The binder covers a surface of the bacterial YchJ-like middle NTF2-like domain-containing protein that is built mostly from strands, with helices and loops contributing. Aromatic and aliphatic side chains lie there alongside several acidic ones.

Target sequence: MNCPCDSGRVYAKCCGPFHQGLAAETAEQLMRSRYSAFVLNLYDYLMKTWHTSTRPVSLADEEPVRWLGLKVKNTQSDLLHAEVEFIARYKIAGKAWKLHEKSCFVFEDNSWYYVDGDILES

Starting nanobody (VHH) sequence: EVQLVESGGGLVQPGGSLTLSCAASGFTFSTYSMAWYRQAPGKKRELVAFIDIGGDTAYMDSVKGRFTISRDNAKNSVYLQMNSLRAEDTAVYYCAARKGMDGVYSWGQGTLVTVSS

Predicted structure:
């Protein structure tokens, strides 16, 4: 099975280990694993990797979109913070759309967490 | 506190028009995609119309040409203009904000539209 995150690797050797409890070592690994979790509806994983300062009360996804692919464009990181810029494609209302986002991550308690993101117009 | 508040629902005759409004507060409205959903009695909720942050739109086939979604970022509002209404348009209409990959970030409480002679 190709990994949903479009890394070119099989899921079992890409995002799968993170979904089974391995901590991501980089923000990009976390970002890719979270994208794969959205594709696979792994909501517990999404909540566990969401920083408490921005975590929603629940992730009730009764209206999921169909994800069509991911391209990571850039990463920047220091010891405690990281940004991952990506384009994700999705389908809703019979039309394909692009999401261009720069997501922010923090390193706390020996783990990376997603904080929030800026939606970019491109 | 995040809120979406719908208004403008009511009883209308077939062929009539209504404008639904949704006022948003508690978040940065201009960076969210917005959508209208509807749920008729005994049916699953369905997407009616979608508008992205750039103002591009899409519609379900059965409302195309009759309904128009629009947004006003200065008023933190999204609208659904409904023309040429039919009995099958009867439903509770919900406003929804969508962010990034997160899916629906917030739902409104719904406003009832009844199309009946």
């Amino acid at each position: 099975m190709n990994c949903p995150c479009d890394s070119g690797r099989v899921y079992a050797k890409c995002c799968g280990p993170f979904h089974q409890g391995l901590a991501a070592e980089t923000a990009e690994q976390l970002m890719r694993s979270r994208y794969s979790a959205f594709v696979l509806n792994l909501y517990d994983y999404l909540m566990k990797t969401w920083h408490t300062s921005t975590r929603p009360v629940s992730l009730a996804d009764e209206e999921p979109v169909r994800w069509l692919g991911l391209k990571v464009k850039n990463t920047q990181s220091d010891l405690l913070h990281a940004e991952v810029e990506f384009i994700a494609r999705y389908k809703i209302a019979g039309k394909a759309w692009k999401l261009h986002e720069k997501s922010c991550f923090v390193f706390e308690d020996n783990s990376w967490y997603y904080v929030d993101g800026d939606i970019l117009e491109s | 506190e995040v809120q979406l508040v719908e208004s403008g629902g009511g009883l209308v005759q077939p062929g009539g028009s209504l404008t639904l409004s949704c006022a948003a507060s508690g978040f940065t409205f201009s960076t969210y995609s917005m959508a209208w959903y509807r749920q008729a009695p005994g049916k699953k909720r369905e997407l009616v119309a979608f508008i992205d942050i750039g103002g591009d739109t899409a519609y379900m086939d059965s409302v195309k040409g009759r309904f128009t979604i629009s947004r006003d970022n200065a008023k933190n509002s999204v609208y659904l203009q409904m023309n040429s209404l039919r009995a099958e348009d009867t439903a509770v209409y919900y406003c929804a904000a969508r962010k990034g990959m997160d899916g629906v970030y917030s739902w409104g409480q719904g406003t009832l539209v009844t199309v009946s002679s």

Every structure and binding outcome here is a computed prediction, and none comes from an experiment. Numbering is sequential along each chain and follows no antibody scheme. Each round edits the current lead, initially the starting nanobody, and is compared with it.

## Round 1: K99T

K99, in the binder's CDR3, only grazes target D116 and G117. With K99T, predicted affinity falls. Threonine just reaches target I119; such faint contacts explain little, though lysine's length or positive charge may matter.

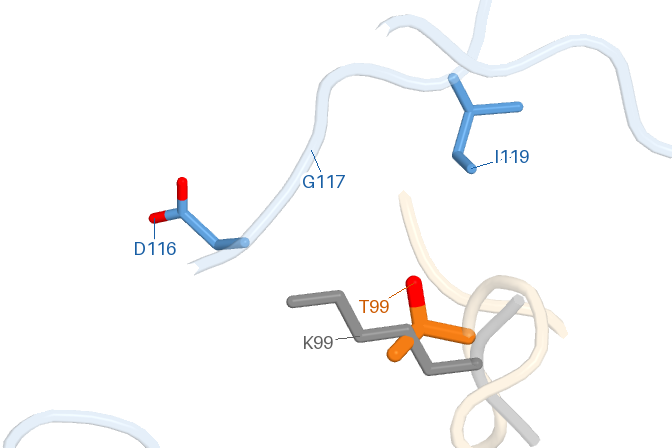
K99T near target D116, G117 and I119, with the old side chain gray, the new one orange and target residues blue. Dashes in these pictures mark polar contacts in a single prediction; only those that persist from model to model count as bonds in the text.

## Round 2: D102N

D102N neutralizes a CDR3 aspartate that rests against target W50. Predicted binding is essentially unchanged, and the edit is not kept. The similarly shaped asparagine still meets W50, suggesting that this contact needs no charge.

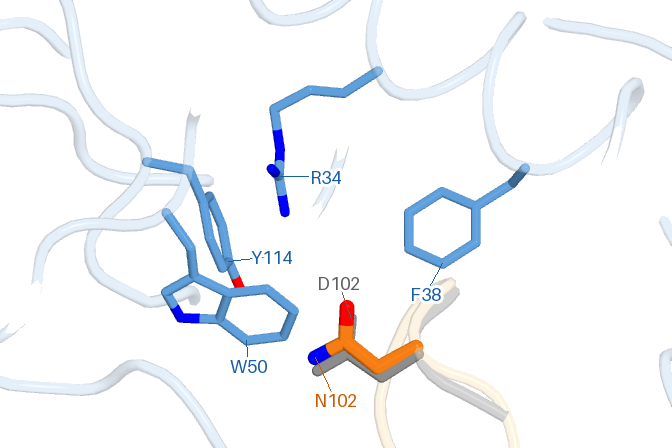
D102N with target R34, F38, W50 and Y114.

## Round 3: G100I

G100I adds a side chain to a CDR3 glycine that lightly touches target W67, L99, E101 and I119. The variant is predicted to bind worse. Isoleucine lies against target W67 and Y90, but neighbouring binder M101 loses target F86. The added bulk may gain its contacts by displacing a more useful neighbour.

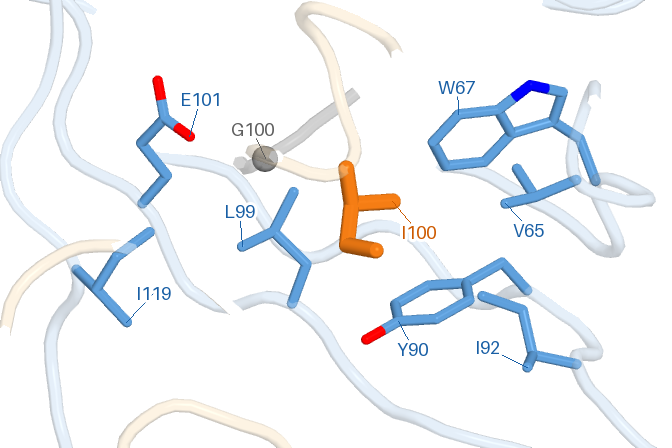
G100I among target W67, Y90, L99, E101 and I119.

## Round 4: F50P

F50P removes a CDR2 aromatic ring that sits against target I92 and W97. The score is about level, so the current lead stays. Proline contacts target A93 and W97, while binder Y37 loses target E63. Retaining W97 may be why so drastic a substitution is tolerated.

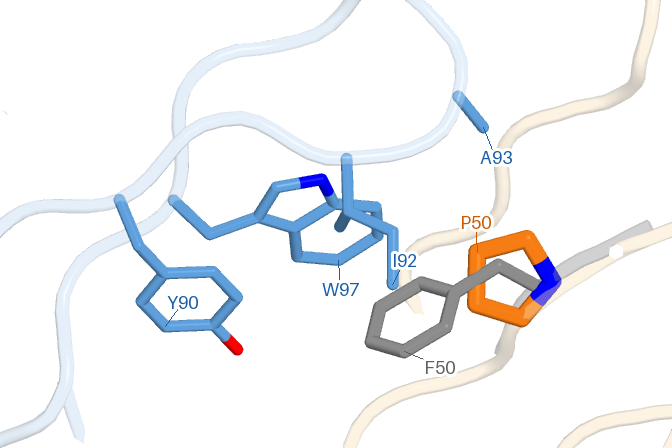
F50P beside target Y90, I92, A93 and W97.

## Round 5: D52V/G100W

This pair replaces CDR2's D52, which leans on target W97, and G100, which skims target W67 and L99. Predicted affinity falls steeply. No reliable binding arrangement emerges, so new contacts cannot be read. Crowding by tryptophan would fit round 3, but the valine's share is unknown.

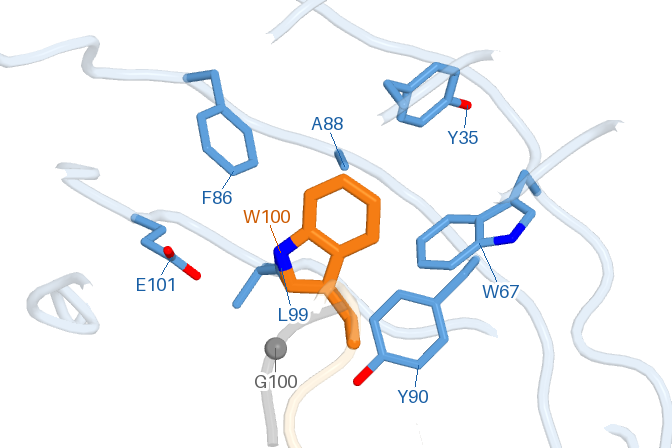
G100W with target Y35, W67, F86, Y90 and L99.

## Round 6: M101Y

CDR3's M101 nestles among target Y35, F38, W67 and F86. M101Y is predicted to weaken binding greatly, and the complex cannot be modelled with confidence. Flexible methionine probably conforms to this aromatic pocket in a way that a rigid ring with a polar tip cannot.

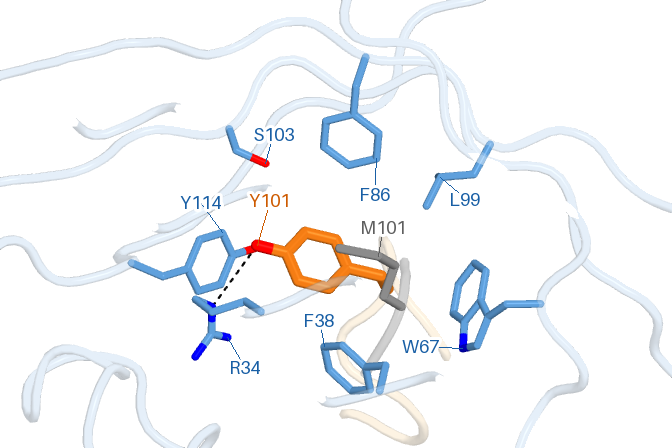
M101Y with target F38, W67, F86 and Y114.

## Round 7: R98M/M101V

CDR3's R98 hydrogen-bonds to the backbone of target E63 and contacts target I92, while M101 occupies the aromatic pocket. R98M/M101V is far inferior by the score and yields no dependable pose. Methionine cannot donate arginine's hydrogen bond, and valine may be too short for the pocket; either or both could be responsible.

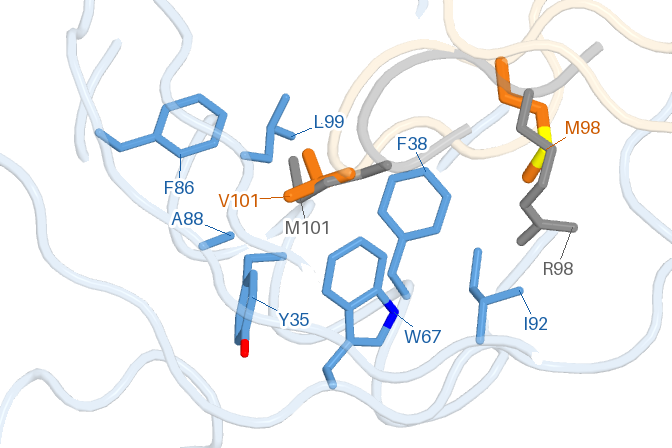
R98M/M101V with target Y35, F38, W67, F86 and I92.

## Round 8: V104I

V104I adds one carbon to a CDR3 residue that brushes target E63. Predicted affinity rises, and this variant becomes the current lead. Isoleucine itself only grazes target D61, but binder D102 now packs against target Y114 and hydrogen-bonds to it, despite coming near the like charge of target E101. The benefit may therefore be indirect, through a shift in how the loop sits.

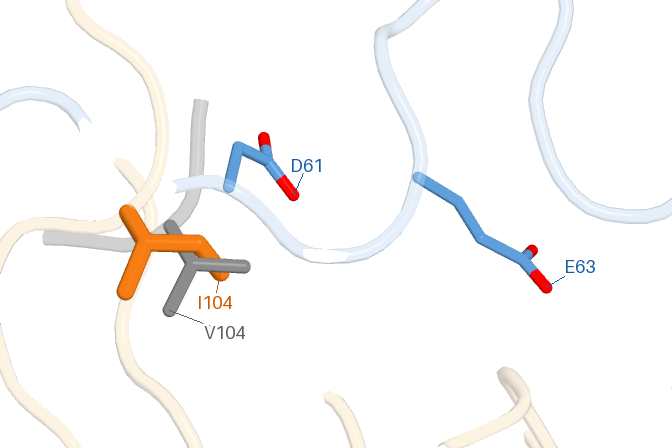
V104I near target D61 and E63.

## Round 9: D102N

D102N returns, now replacing an aspartate that contacts target W50, hydrogen-bonds to target Y114 and lies near target E101. This time it is predicted to bind worse. Asparagine keeps only W50, although binder R45 gains a salt bridge to target E62. Losing Y114 apparently outweighs any relief of charge repulsion; in round 2 there was no such bond to lose.

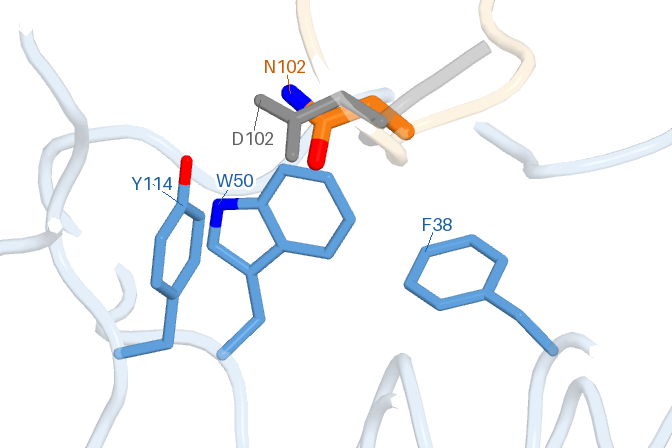
D102N with target F38, W50 and Y114.

## Round 10: K99G

In the current lead, K99 lies against target I119. K99G is predicted to weaken binding. Glycine hardly reaches I119, and binder D102 loses its hold on target Y114 and its proximity to target E101. Lysine may help to position CDR3, which glycine would leave more flexible.

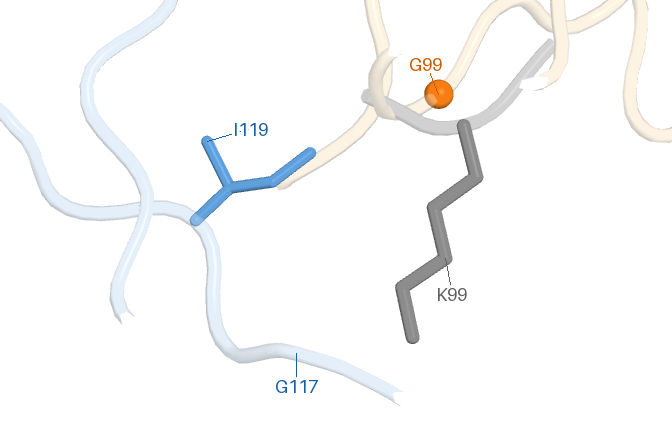
K99G near target G117 and I119.

## Round 11: A58I/M101W

A58I/M101W enlarges both a CDR2 alanine touching target K95 and W97 and the methionine in the aromatic pocket. Predicted affinity drops sharply, with no trustworthy placement of the binder. An oversized tryptophan would agree with round 6, though A58I may also contribute.

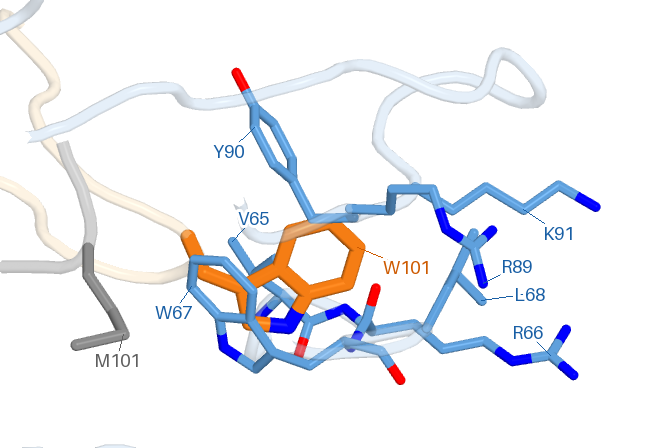
M101W, laid onto the earlier design's pose, with target V65, W67 and Y90.

## Round 12: D52P/D102G

D52P/D102G removes two aspartates, the first contacting target W97 and the second target W50 and Y114. The pair is predicted to bind far worse. Proline retains W97, and binder F50 and I53 gain target Y90 and I119 respectively, but glycine merely skims target F38. The lost W50 and Y114 contacts are a plausible cause, although proline could also strain CDR2.

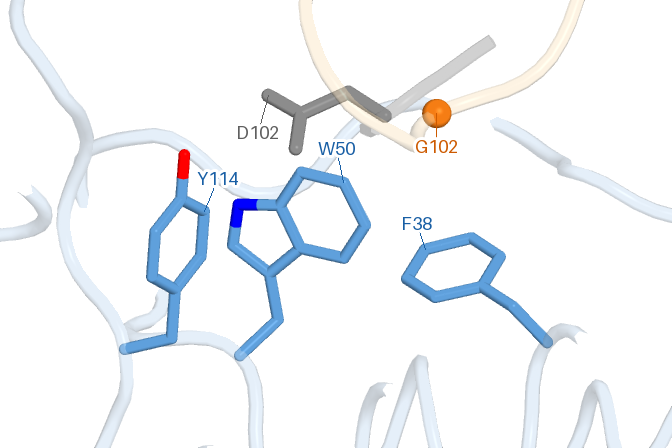
D102G with target F38, W50 and Y114.

## Round 13: D52N/T57A

Both edits fall in CDR2, where D52 rests on target W97 and T57 makes a backbone hydrogen bond to target K95. D52N/T57A is superior by the score and is carried forward with V104I. Asparagine keeps W97 and adds target S122, while alanine only brushes K95 and W97. Binder I53 gains a backbone-to-backbone hydrogen bond with S122, and framework Y37 and L47 meet target P64. A neutral residue at 52 may better accommodate the target's acidic C-terminal end, but neither edit is tested alone.

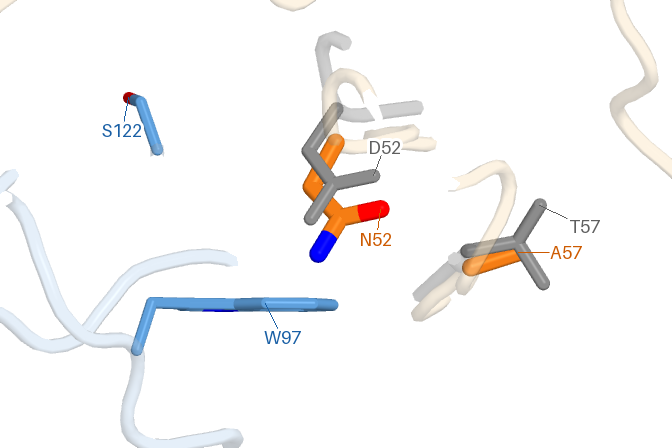
D52N/T57A with target W97 and S122.

## Round 14: K99V

K99V puts a branched hydrophobic residue where lysine contacts target I119. The result is a large fall in predicted affinity. Valine scarcely touches I119; binder Y37 trades target P64 for E63, binder L47 loses P64, and binder A58 loses target A93. Like threonine and glycine, valine lacks lysine's reach and charge, which may influence how the whole nanobody is seated.

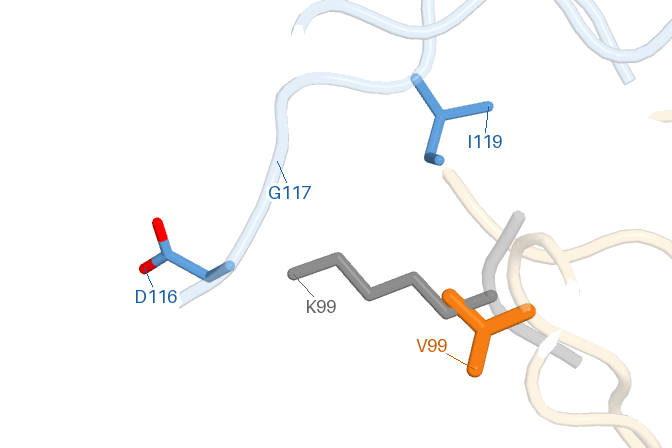
K99V near target D116, G117 and I119.

## Round 15: F50I

Binder F50 now spans target Y90, I92 and W97. F50I is inferior by the score. Isoleucine keeps only I92, binder Y37 and L47 lose target P64, and L47 also loses I92. The tolerated proline of round 4 kept W97, so that contact may matter more than aromaticity itself, although the two edits are made on different leads.

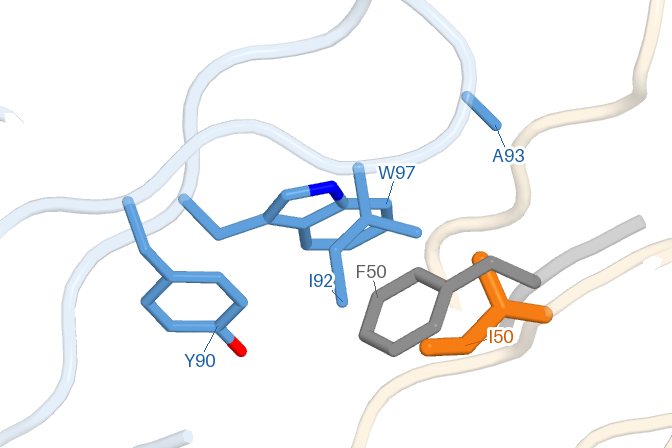
F50I beside target Y90, I92, A93 and W97.

## Round 16: R98N/G100W

Binder R98 now forms a salt bridge with target E63, and G100 still lightly touches target W67, L99, E101 and I119. R98N/G100W is predicted to weaken binding severely. Asparagine finds no stable partner, whereas tryptophan contacts target V65, W67 and Y90 and hydrogen-bonds to Y90. Binder Y105 gains target A60, but binder A58 loses target A93, M101 its backbone hydrogen bond to target E101, and D102 its contact with target W50. The missing salt bridge, a displaced CDR3, or both may outweigh the new packing.

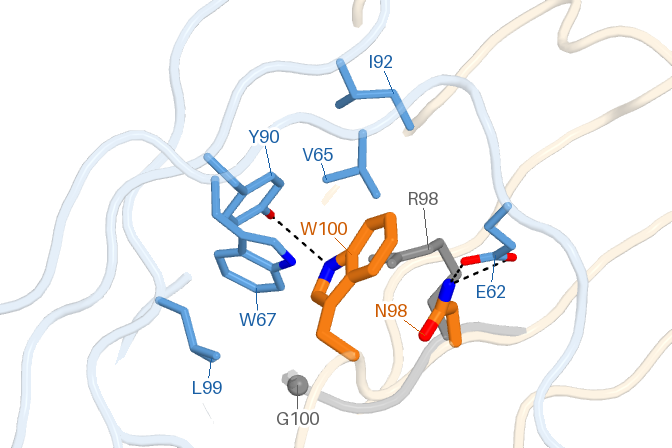
R98N/G100W, with the old binder laid onto the new pose, near target E62, V65, W67 and Y90.

## What the predictions favor

The best design overall carries D52N/T57A/V104I. It is predicted to bind far better than the starting nanobody, and its interface is modelled with confidence.

Final sequence: EVQLVESGGGLVQPGGSLTLSCAASGFTFSTYSMAWYRQAPGKKRELVAFINIGGDAAYMDSVKGRFTISRDNAKNSVYLQMNSLRAEDTAVYYCAARKGMDGIYSWGQGTLVTVSS

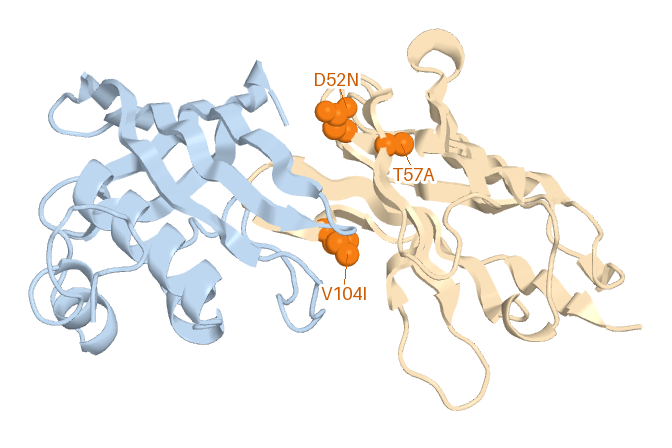
The whole final complex, with the target pale blue, the binder pale orange and side chains that differ from the start as orange spheres.

In CDR3, the predictions favor a flexible methionine at 101 for the pocket of target Y35, F38, W67 and F86, with glycine at 100 apparently leaving it room. They favor aspartate at 102, against target W50 and Y114, and isoleucine over valine at 104. Long, basic side chains suit 98 and 99: arginine pairs with target E63, though it is never edited alone, and lysine by target I119 outperforms every replacement tried.

In CDR2, the favored arrangement surrounds target W97 with phenylalanine at 50, a neutral amide at 52 (introduced together with alanine at 57), D56 and A58. The backbone of binder I53 bonds to target S122, while framework Y37 and L47 cover target P64.

The predictions argue against bulk at 100, large rings at 101, short uncharged residues at 99, and edits that give up target W97 or Y114. On this surface, a side chain's new contacts seem worthwhile only if the rest of the interface stays well seated.